# Designing a minibinder for a polyketide cyclase/dehydrase

The target is a polyketide cyclase/dehydrase from Halodesulfurarchaeum.

Target sequence: MTARVEREFTVSASPEAVWEFISDPGNRARAISVVDRFETKGETTTWFIELPIPMVRKTFRVRTRTVELTPPEYVRFEGNSSVFDVLGEHRIVPGEEETTIVNTFTVDGHAPGVESFFKRNLDGEIRNLETALKSHLEE

Starting binder: SEELLKEAKEEFKELMEEYDRYRERIRERGLETEETEEKADALFDTLLLIAIALLYAPLSERQIRIIRRIMRIIRRIVRQ

The predicted pose of the binder on its target:
Amino acid sequence: MTARVEREFTVSASPEAVWEFISDPGNRARAISVVDRFETKGETTTWFIELPIPMVRKTFRVRTRTVELTPPEYVRFEGNSSVFDVLGEHRIVPGEEETTIVNTFTVDGHAPGVESFFKRNLDGEIRNLETALKSHLEE
Amino acid sequence: SEELLKEAKEEFKELMEEYDRYRERIRERGLETEETEEKADALFDTLLLIAIALLYAPLSERQIRIIRRIMRIIRRIVRQ
Repeated sequence: MTARVEREFTVSASPEAVWEFISDPGNRARAISVVDRFETKGETTTWFIELPIPMVRKTFRVRTRTVELTPPEYVRFEGNSSVFDVLGEHRIVPGEEETTIVNTFTVDGHAPGVESFFKRNLDGEIRNLETALKSHLEE
Repeated sequence: SEELLKEAKEEFKELMEEYDRYRERIRERGLETEETEEKADALFDTLLLIAIALLYAPLSERQIRIIRRIMRIIRRIVRQ
């Protein structure tokens, strides 16, 4: 049960400025609406996720780690949990006046419905990342 | 069917209440060891997967019956 989604957006900033934001796993975690909090220990960033499910009020953990880092162009990270495994990628593509960020997520759900849930929510979370990055760049 | 799915969702709601009482009993009895917490967390993870399936998956009647059987097993565990 595997789903892959790819979305891109552009910003008017240098690849290096984009990289400074995108390469920080904390900035990525703060942009995700369902992440209640996160903790970083070494190369592992653990997300504490509360899904908007009325019958369930506890968080579950997604342990993430960077698996490839090529400044200022590319980061790949993986996340593991009881609910899903995810492989996330951000590729920074320089242009003449704009920089393009290509975001790819591959999700392997551990039960029926997880991939459908992920696909429904991904576009919104990528827009949240775009908004967070653009707000950061306006500082 | 819609009726079978509705019944499963009600059973899940009741089971979550029983699970919450099970966690409370562990705390009240001072049984918060690494082993008991790991077992309780594993049960929670299974309940979370069941919730996602009931809410977001296109389930057949056979799949719903399997889920209900799993919930009955969990119920026996949390009532002990």

All structures and changes in binding described here come from computation, not measurement.

## F12->R, D45->R and L49->M

The first candidate replaces binder F12 in helix 1, and D45 and L49 in helix 2. Their contacts are unknown, because the starting design cannot be placed reliably on the target. The predicted effect is negative. Placement remains uncertain, and the start stays as the working design.

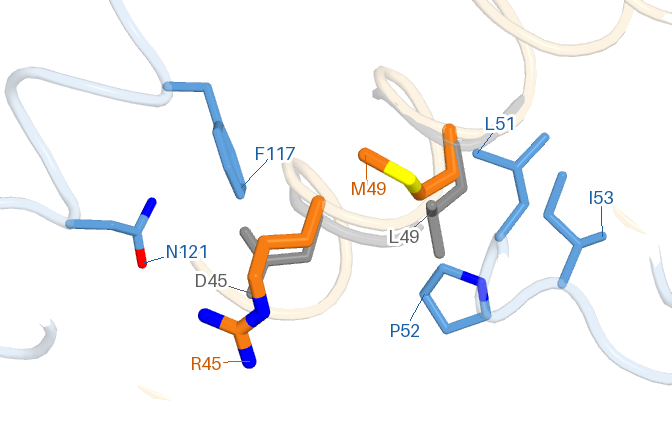
L49->M and D45->R near target L51, P52 and F117, with the old binder laid onto the new pose; old side chains are gray, new ones orange and target residues blue. Dashes in these pictures mark polar contacts in a single prediction; a bond that most other predictions lack is treated as absent in the text.

## M16->S, L49->S and Y56->F

Two hydrophobic binder residues become serine and a tyrosine loses its hydroxyl, all without known partners. This candidate is a poorer predicted binder. No dependable pose emerges to explain why.

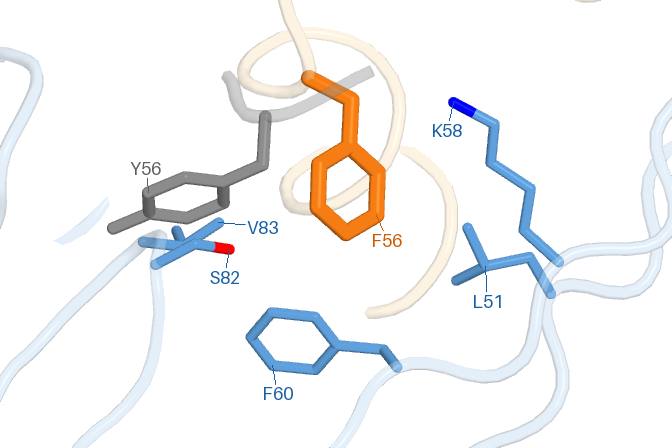
Y56->F near target L51, F60 and V83, with the old binder laid onto the new pose.

## F12->L, L49->S and A57->T

Binder positions 12 and 49 shrink, while loop position 57 gains a branched, polar side chain. Predicted affinity decreases. With the complex still unresolved, no single replacement can be blamed.

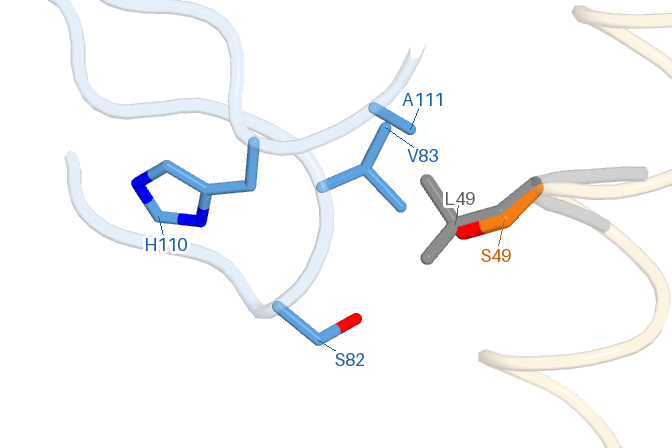
L49->S with target S82, V83, H110 and A111.

## K13->R, A53->V and L55->M

These replacements preserve the binder's positive charge at 13 and hydrophobic character at 53 and 55. Predicted binding is essentially unchanged, and the pose stays uncertain.

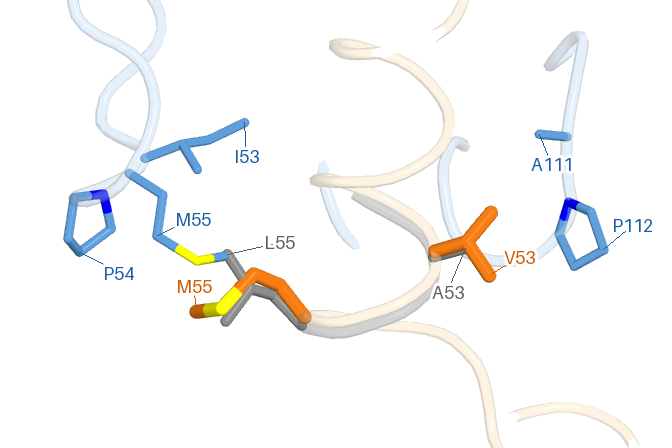
L55->M and A53->V with target I53, M55 and P112.

## L55->S

Binder L55 alone becomes small and polar. The predicted effect is neutral, which says little while the binder has no settled position.

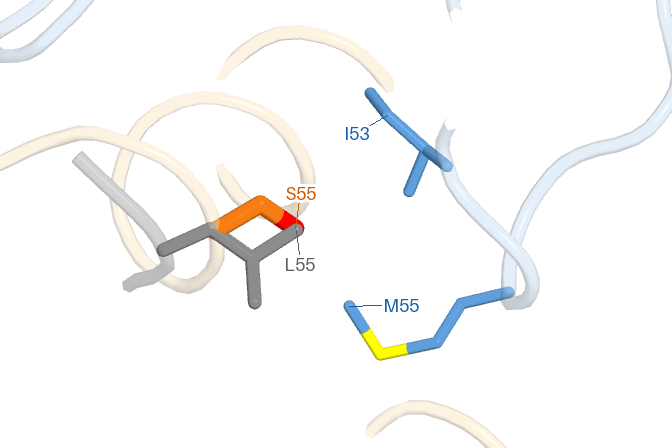
L55->S with target I53 and M55.

## F12->M

A flexible hydrophobic chain replaces the ring of binder F12. The candidate is expected to bind about as well as the start, again without trustworthy contacts.

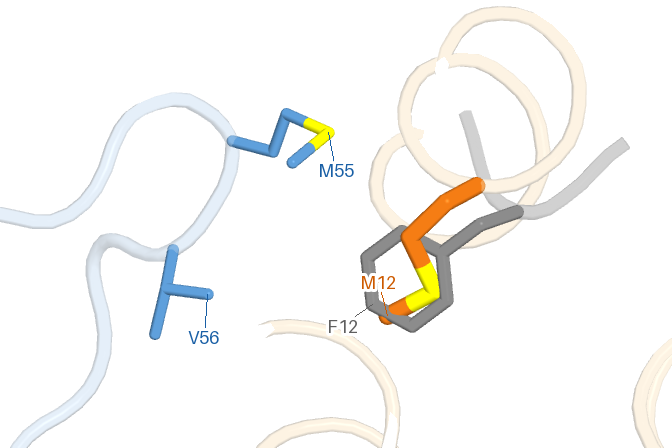
F12->M with target M55 and V56.

## I52->R

Binder I52, in helix 2, gives way to a long, charged side chain. A weaker binder is expected. The position may need to be hydrophobic, though no reliable pose supports this.

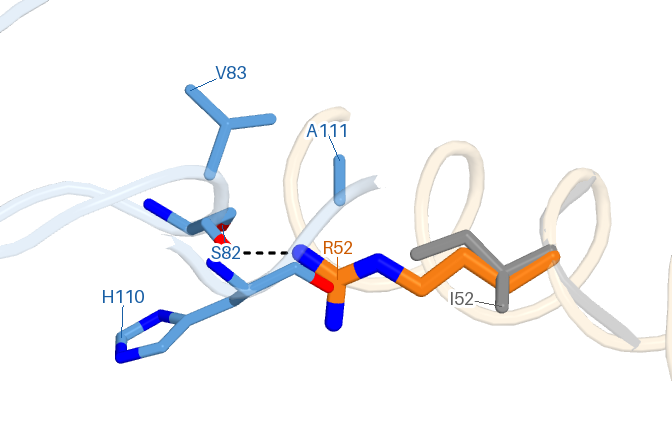
I52->R near target V83, H110 and A111, with the old binder laid onto the new pose.

## L48->K

A positive charge goes one helical turn earlier, at binder L48. The predicted effect is negative. Burying lysine would be costly, but the uncertain placement leaves this conjectural.

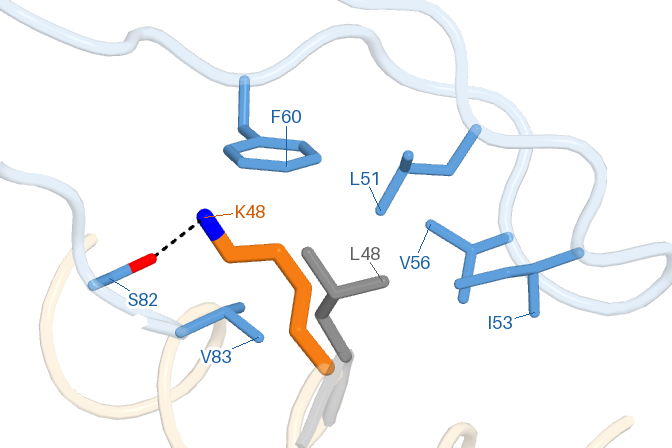
L48->K with target L51, F60 and V83.

## I52->F

Binder I52, whose partners are unknown, becomes aromatic. The modelled interface improves, and a well-defined pose appears. F52 lies against target L51, V83, V114 and F117. Its broad ring probably anchors the helix on this hydrophobic patch, which would also explain why arginine fares poorly. This becomes the working design.

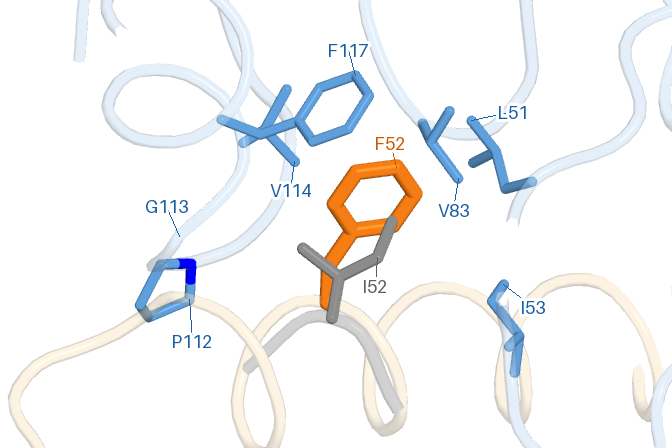
I52->F with target L51, V83, V114 and F117.

## M16->L, Y56->M and A57->H

In the working design, binder M16 touches target V56, binder Y56 meets target G113 and F117, and binder A57 rests on target P112. After all three are replaced, predicted affinity decreases sharply. The pose becomes unreliable again. Losing the tyrosine ring or crowding the proline could be responsible, but neither is tested alone.

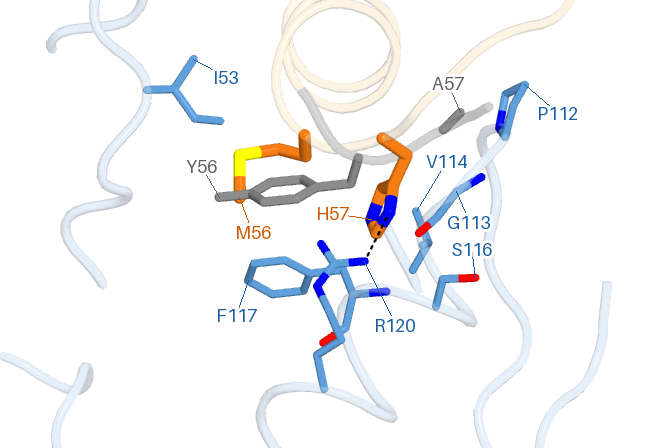
Y56->M and A57->H with target P112, G113 and F117.

## T46->G, L48->V and L49->S

Binder T46 has no consistent partner. Binder L48 touches target F60 and V83, and binder L49 touches target V83, H110 and A111. The candidate is a better predicted binder, and all three replacements are kept.

G46 makes no lasting contact, binder V48 adds target L51, and binder S49 only grazes target S82, V83 and A111. Binder F44 and F52 now reach target F60, though F52 leaves target L51, and binder L55 gains target P52. Less bulk may let the helix settle differently. However, L49->S also appears in two earlier, poorer candidates, so its own contribution is unclear.

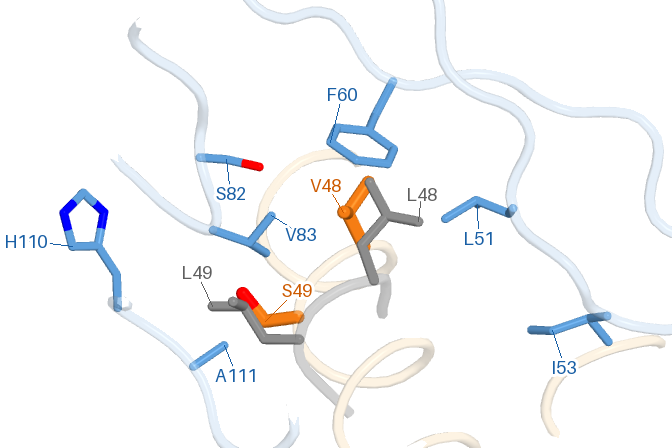
L48->V and L49->S with target L51, F60, V83 and A111.

## D45->E, S49->T and A53->E

Binder D45 lies against target S82, binder S49 brushes the nearby surface, and binder A53 sits on target P112, sharing a backbone hydrogen bond with it. With all three enlarged, the modelled interface deteriorates severely. No credible pose survives. Glutamate at the close backbone approach is a plausible culprit, although the other replacements may contribute.

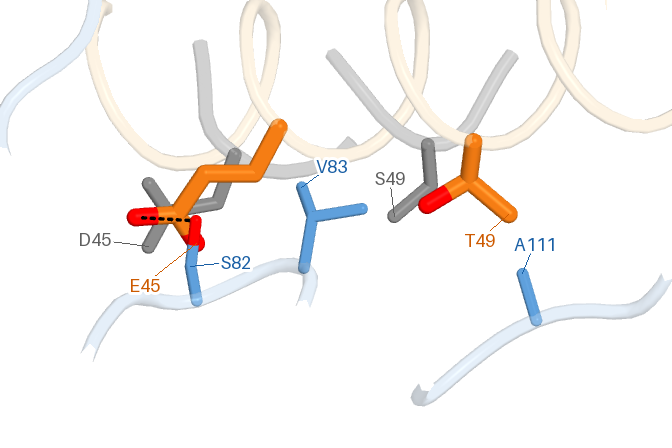
D45->E and S49->T with target S82, V83 and A111.

## V48->L, S49->A and L55->Y

Binder V48 contacts target L51, F60 and V83, binder S49 makes only light contact, and binder L55 meets target P52 and I53. Predicted affinity increases, making this the working design.

The restored L48 keeps target F60 and V83, while A49 skims target V83, A111 and P112. Binder Y55 covers target I53 and P54, and binder Y56 gains target S116. Leucine and alanine favor helices more than valine and serine do, which may help, but the credit cannot be divided.

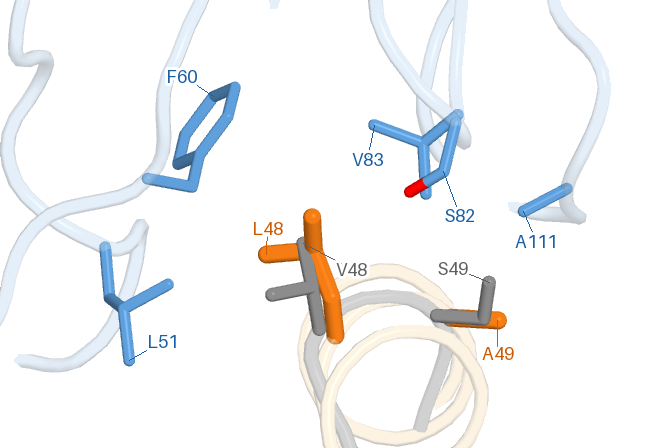
V48->L and S49->A with target F60, V83 and A111.

## F12->L, D20->N and A40->I

Binder F12 touches target I53, binder D20 forms a salt bridge with target K58, and binder A40 has no regular partner. The candidate is expected to be a much weaker binder.

Neither L12 nor I40 holds a contact. Binder N20 instead touches target R57 and hydrogen-bonds to the backbone of target M55. Helix 1 finds other contacts along target P54 to V56, but binder F44 loses target F60 and binder F52 loses target P52. Removing both a ring and a charge pair may shift the whole binder.

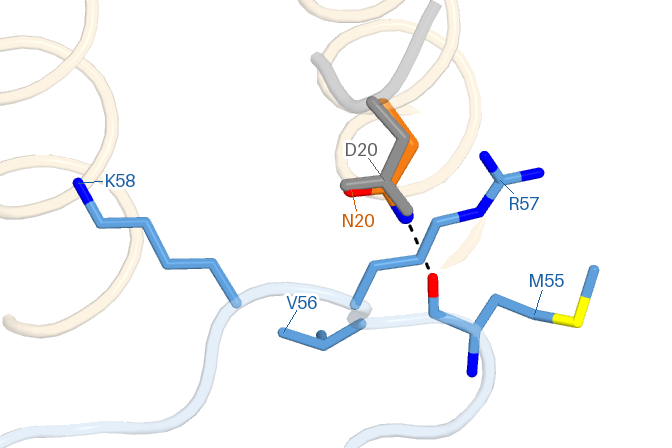
D20->N with target M55, R57 and K58.

## Y55->G

Binder Y55, lying against target I53 and P54, loses its entire side chain. The predicted effect is positive, and the replacement is carried forward.

G55 itself scarcely meets target P52 and I53. However, binder F12 gains target L51 and V56, and binder K13 gains target M55, while binder Y56 gives up a backbone hydrogen bond to target S116. The vacated space probably lets this target loop approach helix 1. Serine's earlier neutrality here came before the anchoring F52 was present.

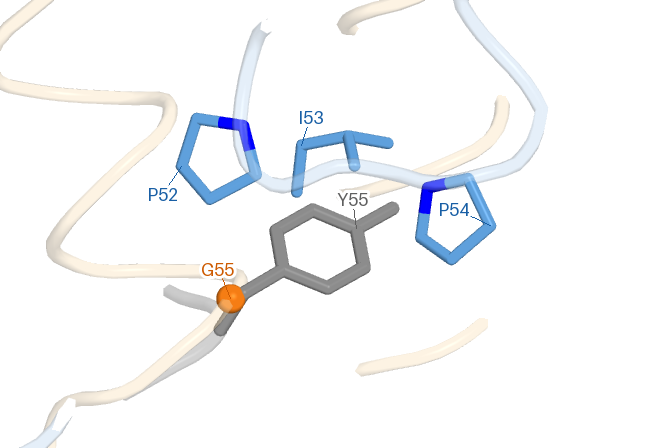
Y55->G with target P52, I53 and P54.

## E10->N, F52->W and Y56->F

Binder E10 touches target M55, and binder F52 contacts target P52, F60, V83, V114 and F117. Binder Y56 lies against target P52, G113, S116, F117 and R120 and hydrogen-bonds to target N121. The result is a far poorer predicted binder.

N10 loses its contact, and W52 trades target P52 for I53. F56 touches only target I53, G113 and F117, and has no hydroxyl to offer N121. A disturbed fit of the two rings seems likely, though neither replacement is isolated.

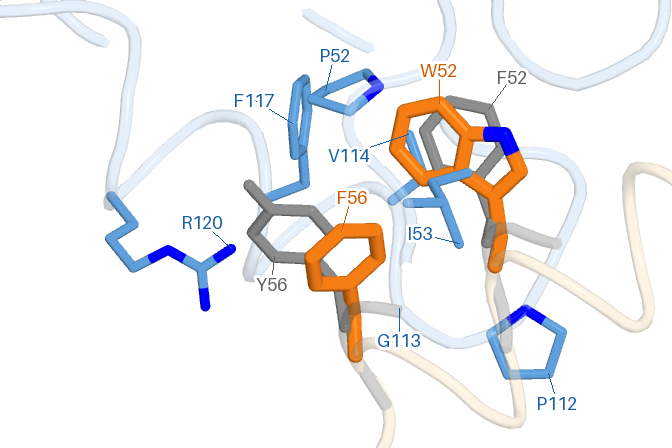
F52->W and Y56->F with target P52, I53, V114 and F117.

## M16->Y, G55->W and Y56->W

Binder M16 rests on target V56 and K58, binder G55 leaves room beside the target loop, and binder Y56 bonds to target N121. With larger aromatics at all three, the modelled interface deteriorates.

Y16 keeps the same partners, while W56 loses target S116 and N121. W55 meets target I53 and P54, as tyrosine did, and the helix 1 contacts gained with glycine disappear. This supports the idea that bulk at 55 holds the loop away.

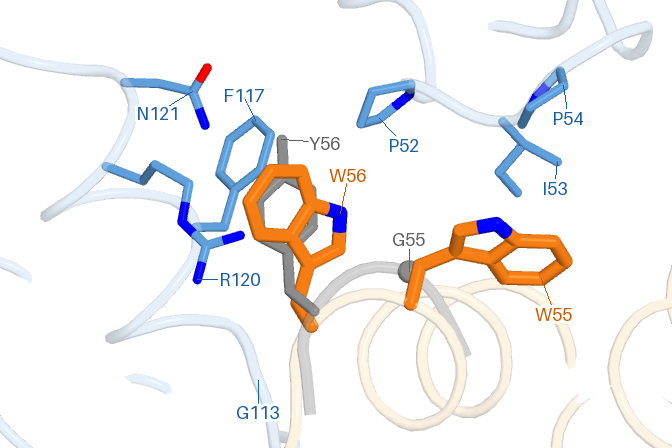
Y56->W and G55->W with target I53, P54, F117 and N121.

## L54->T

Binder L54 makes only glancing contact with target I53. Replacing it decreases predicted affinity. T54 touches just as lightly, but binder Y56 loses its hydrogen bond to target N121. Threonine, which suits helices less well, may disturb the helix end that positions the tyrosine.

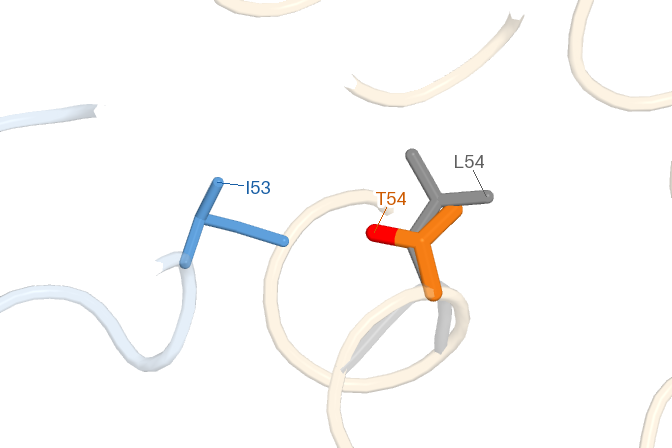
L54->T with target I53.

## F52->L

Binder F52, spanning target P52, F60, V83, V114 and F117, becomes smaller but stays hydrophobic. The predicted effect is strongly negative. L52 reaches only target L51 and V83, and binder F12 loses target L51. Like the original isoleucine, leucine apparently cannot fill the space the ring occupies.

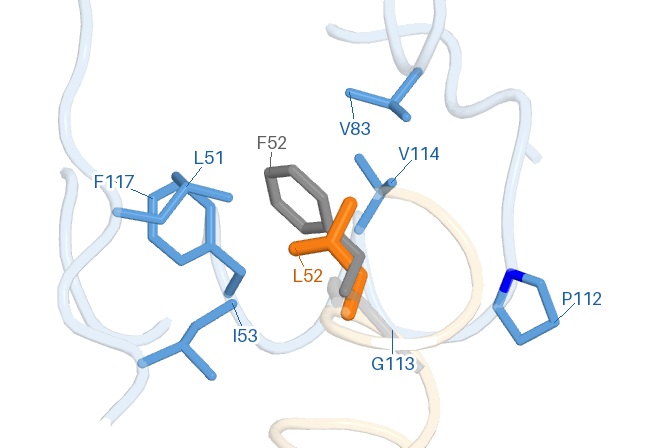
F52->L with target L51, V83, V114 and F117.

## What this target wants from a binder

The best design overall is the Y55->G candidate. It differs from the start by T46->G, L49->A, I52->F and L55->G, has a confidently modelled interface, and is expected to be a far stronger binder.

Final binder: SEELLKEAKEEFKELMEEYDRYRERIRERGLETEETEEKADALFDGLLAIAFALGYAPLSERQIRIIRRIMRIIRRIVRQ

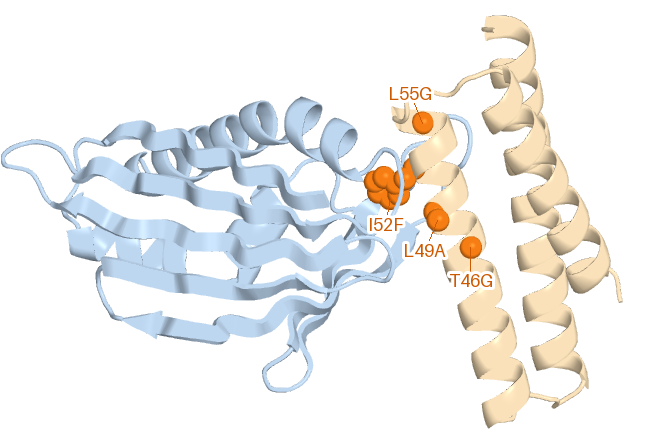
The whole final complex, with the target pale blue, the binder pale orange and side chains that differ from the start as orange spheres.

The predictions most clearly favor phenylalanine at binder position 52, against target F60, V83, V114 and F117. Hydrophobic F44 and L48 extend that patch, and binder D45 hydrogen-bonds to target S82. Tyrosine at 56 offers a ring to target F117 and a hydrogen bond to target N121. On helix 1, F12 and M16 meet the target loop around V56, and D20 pairs with target K58, although support for these residues and Y56 comes from contacts and combined replacements.

The predictions also favor leaving room, with glycine at binder 55 and, less certainly, alanine at 49, 53 and 57 near target P112. They argue against positive charge at 48 or 52, an aliphatic side chain at 52, threonine in place of L54, and a bulky ring at 55.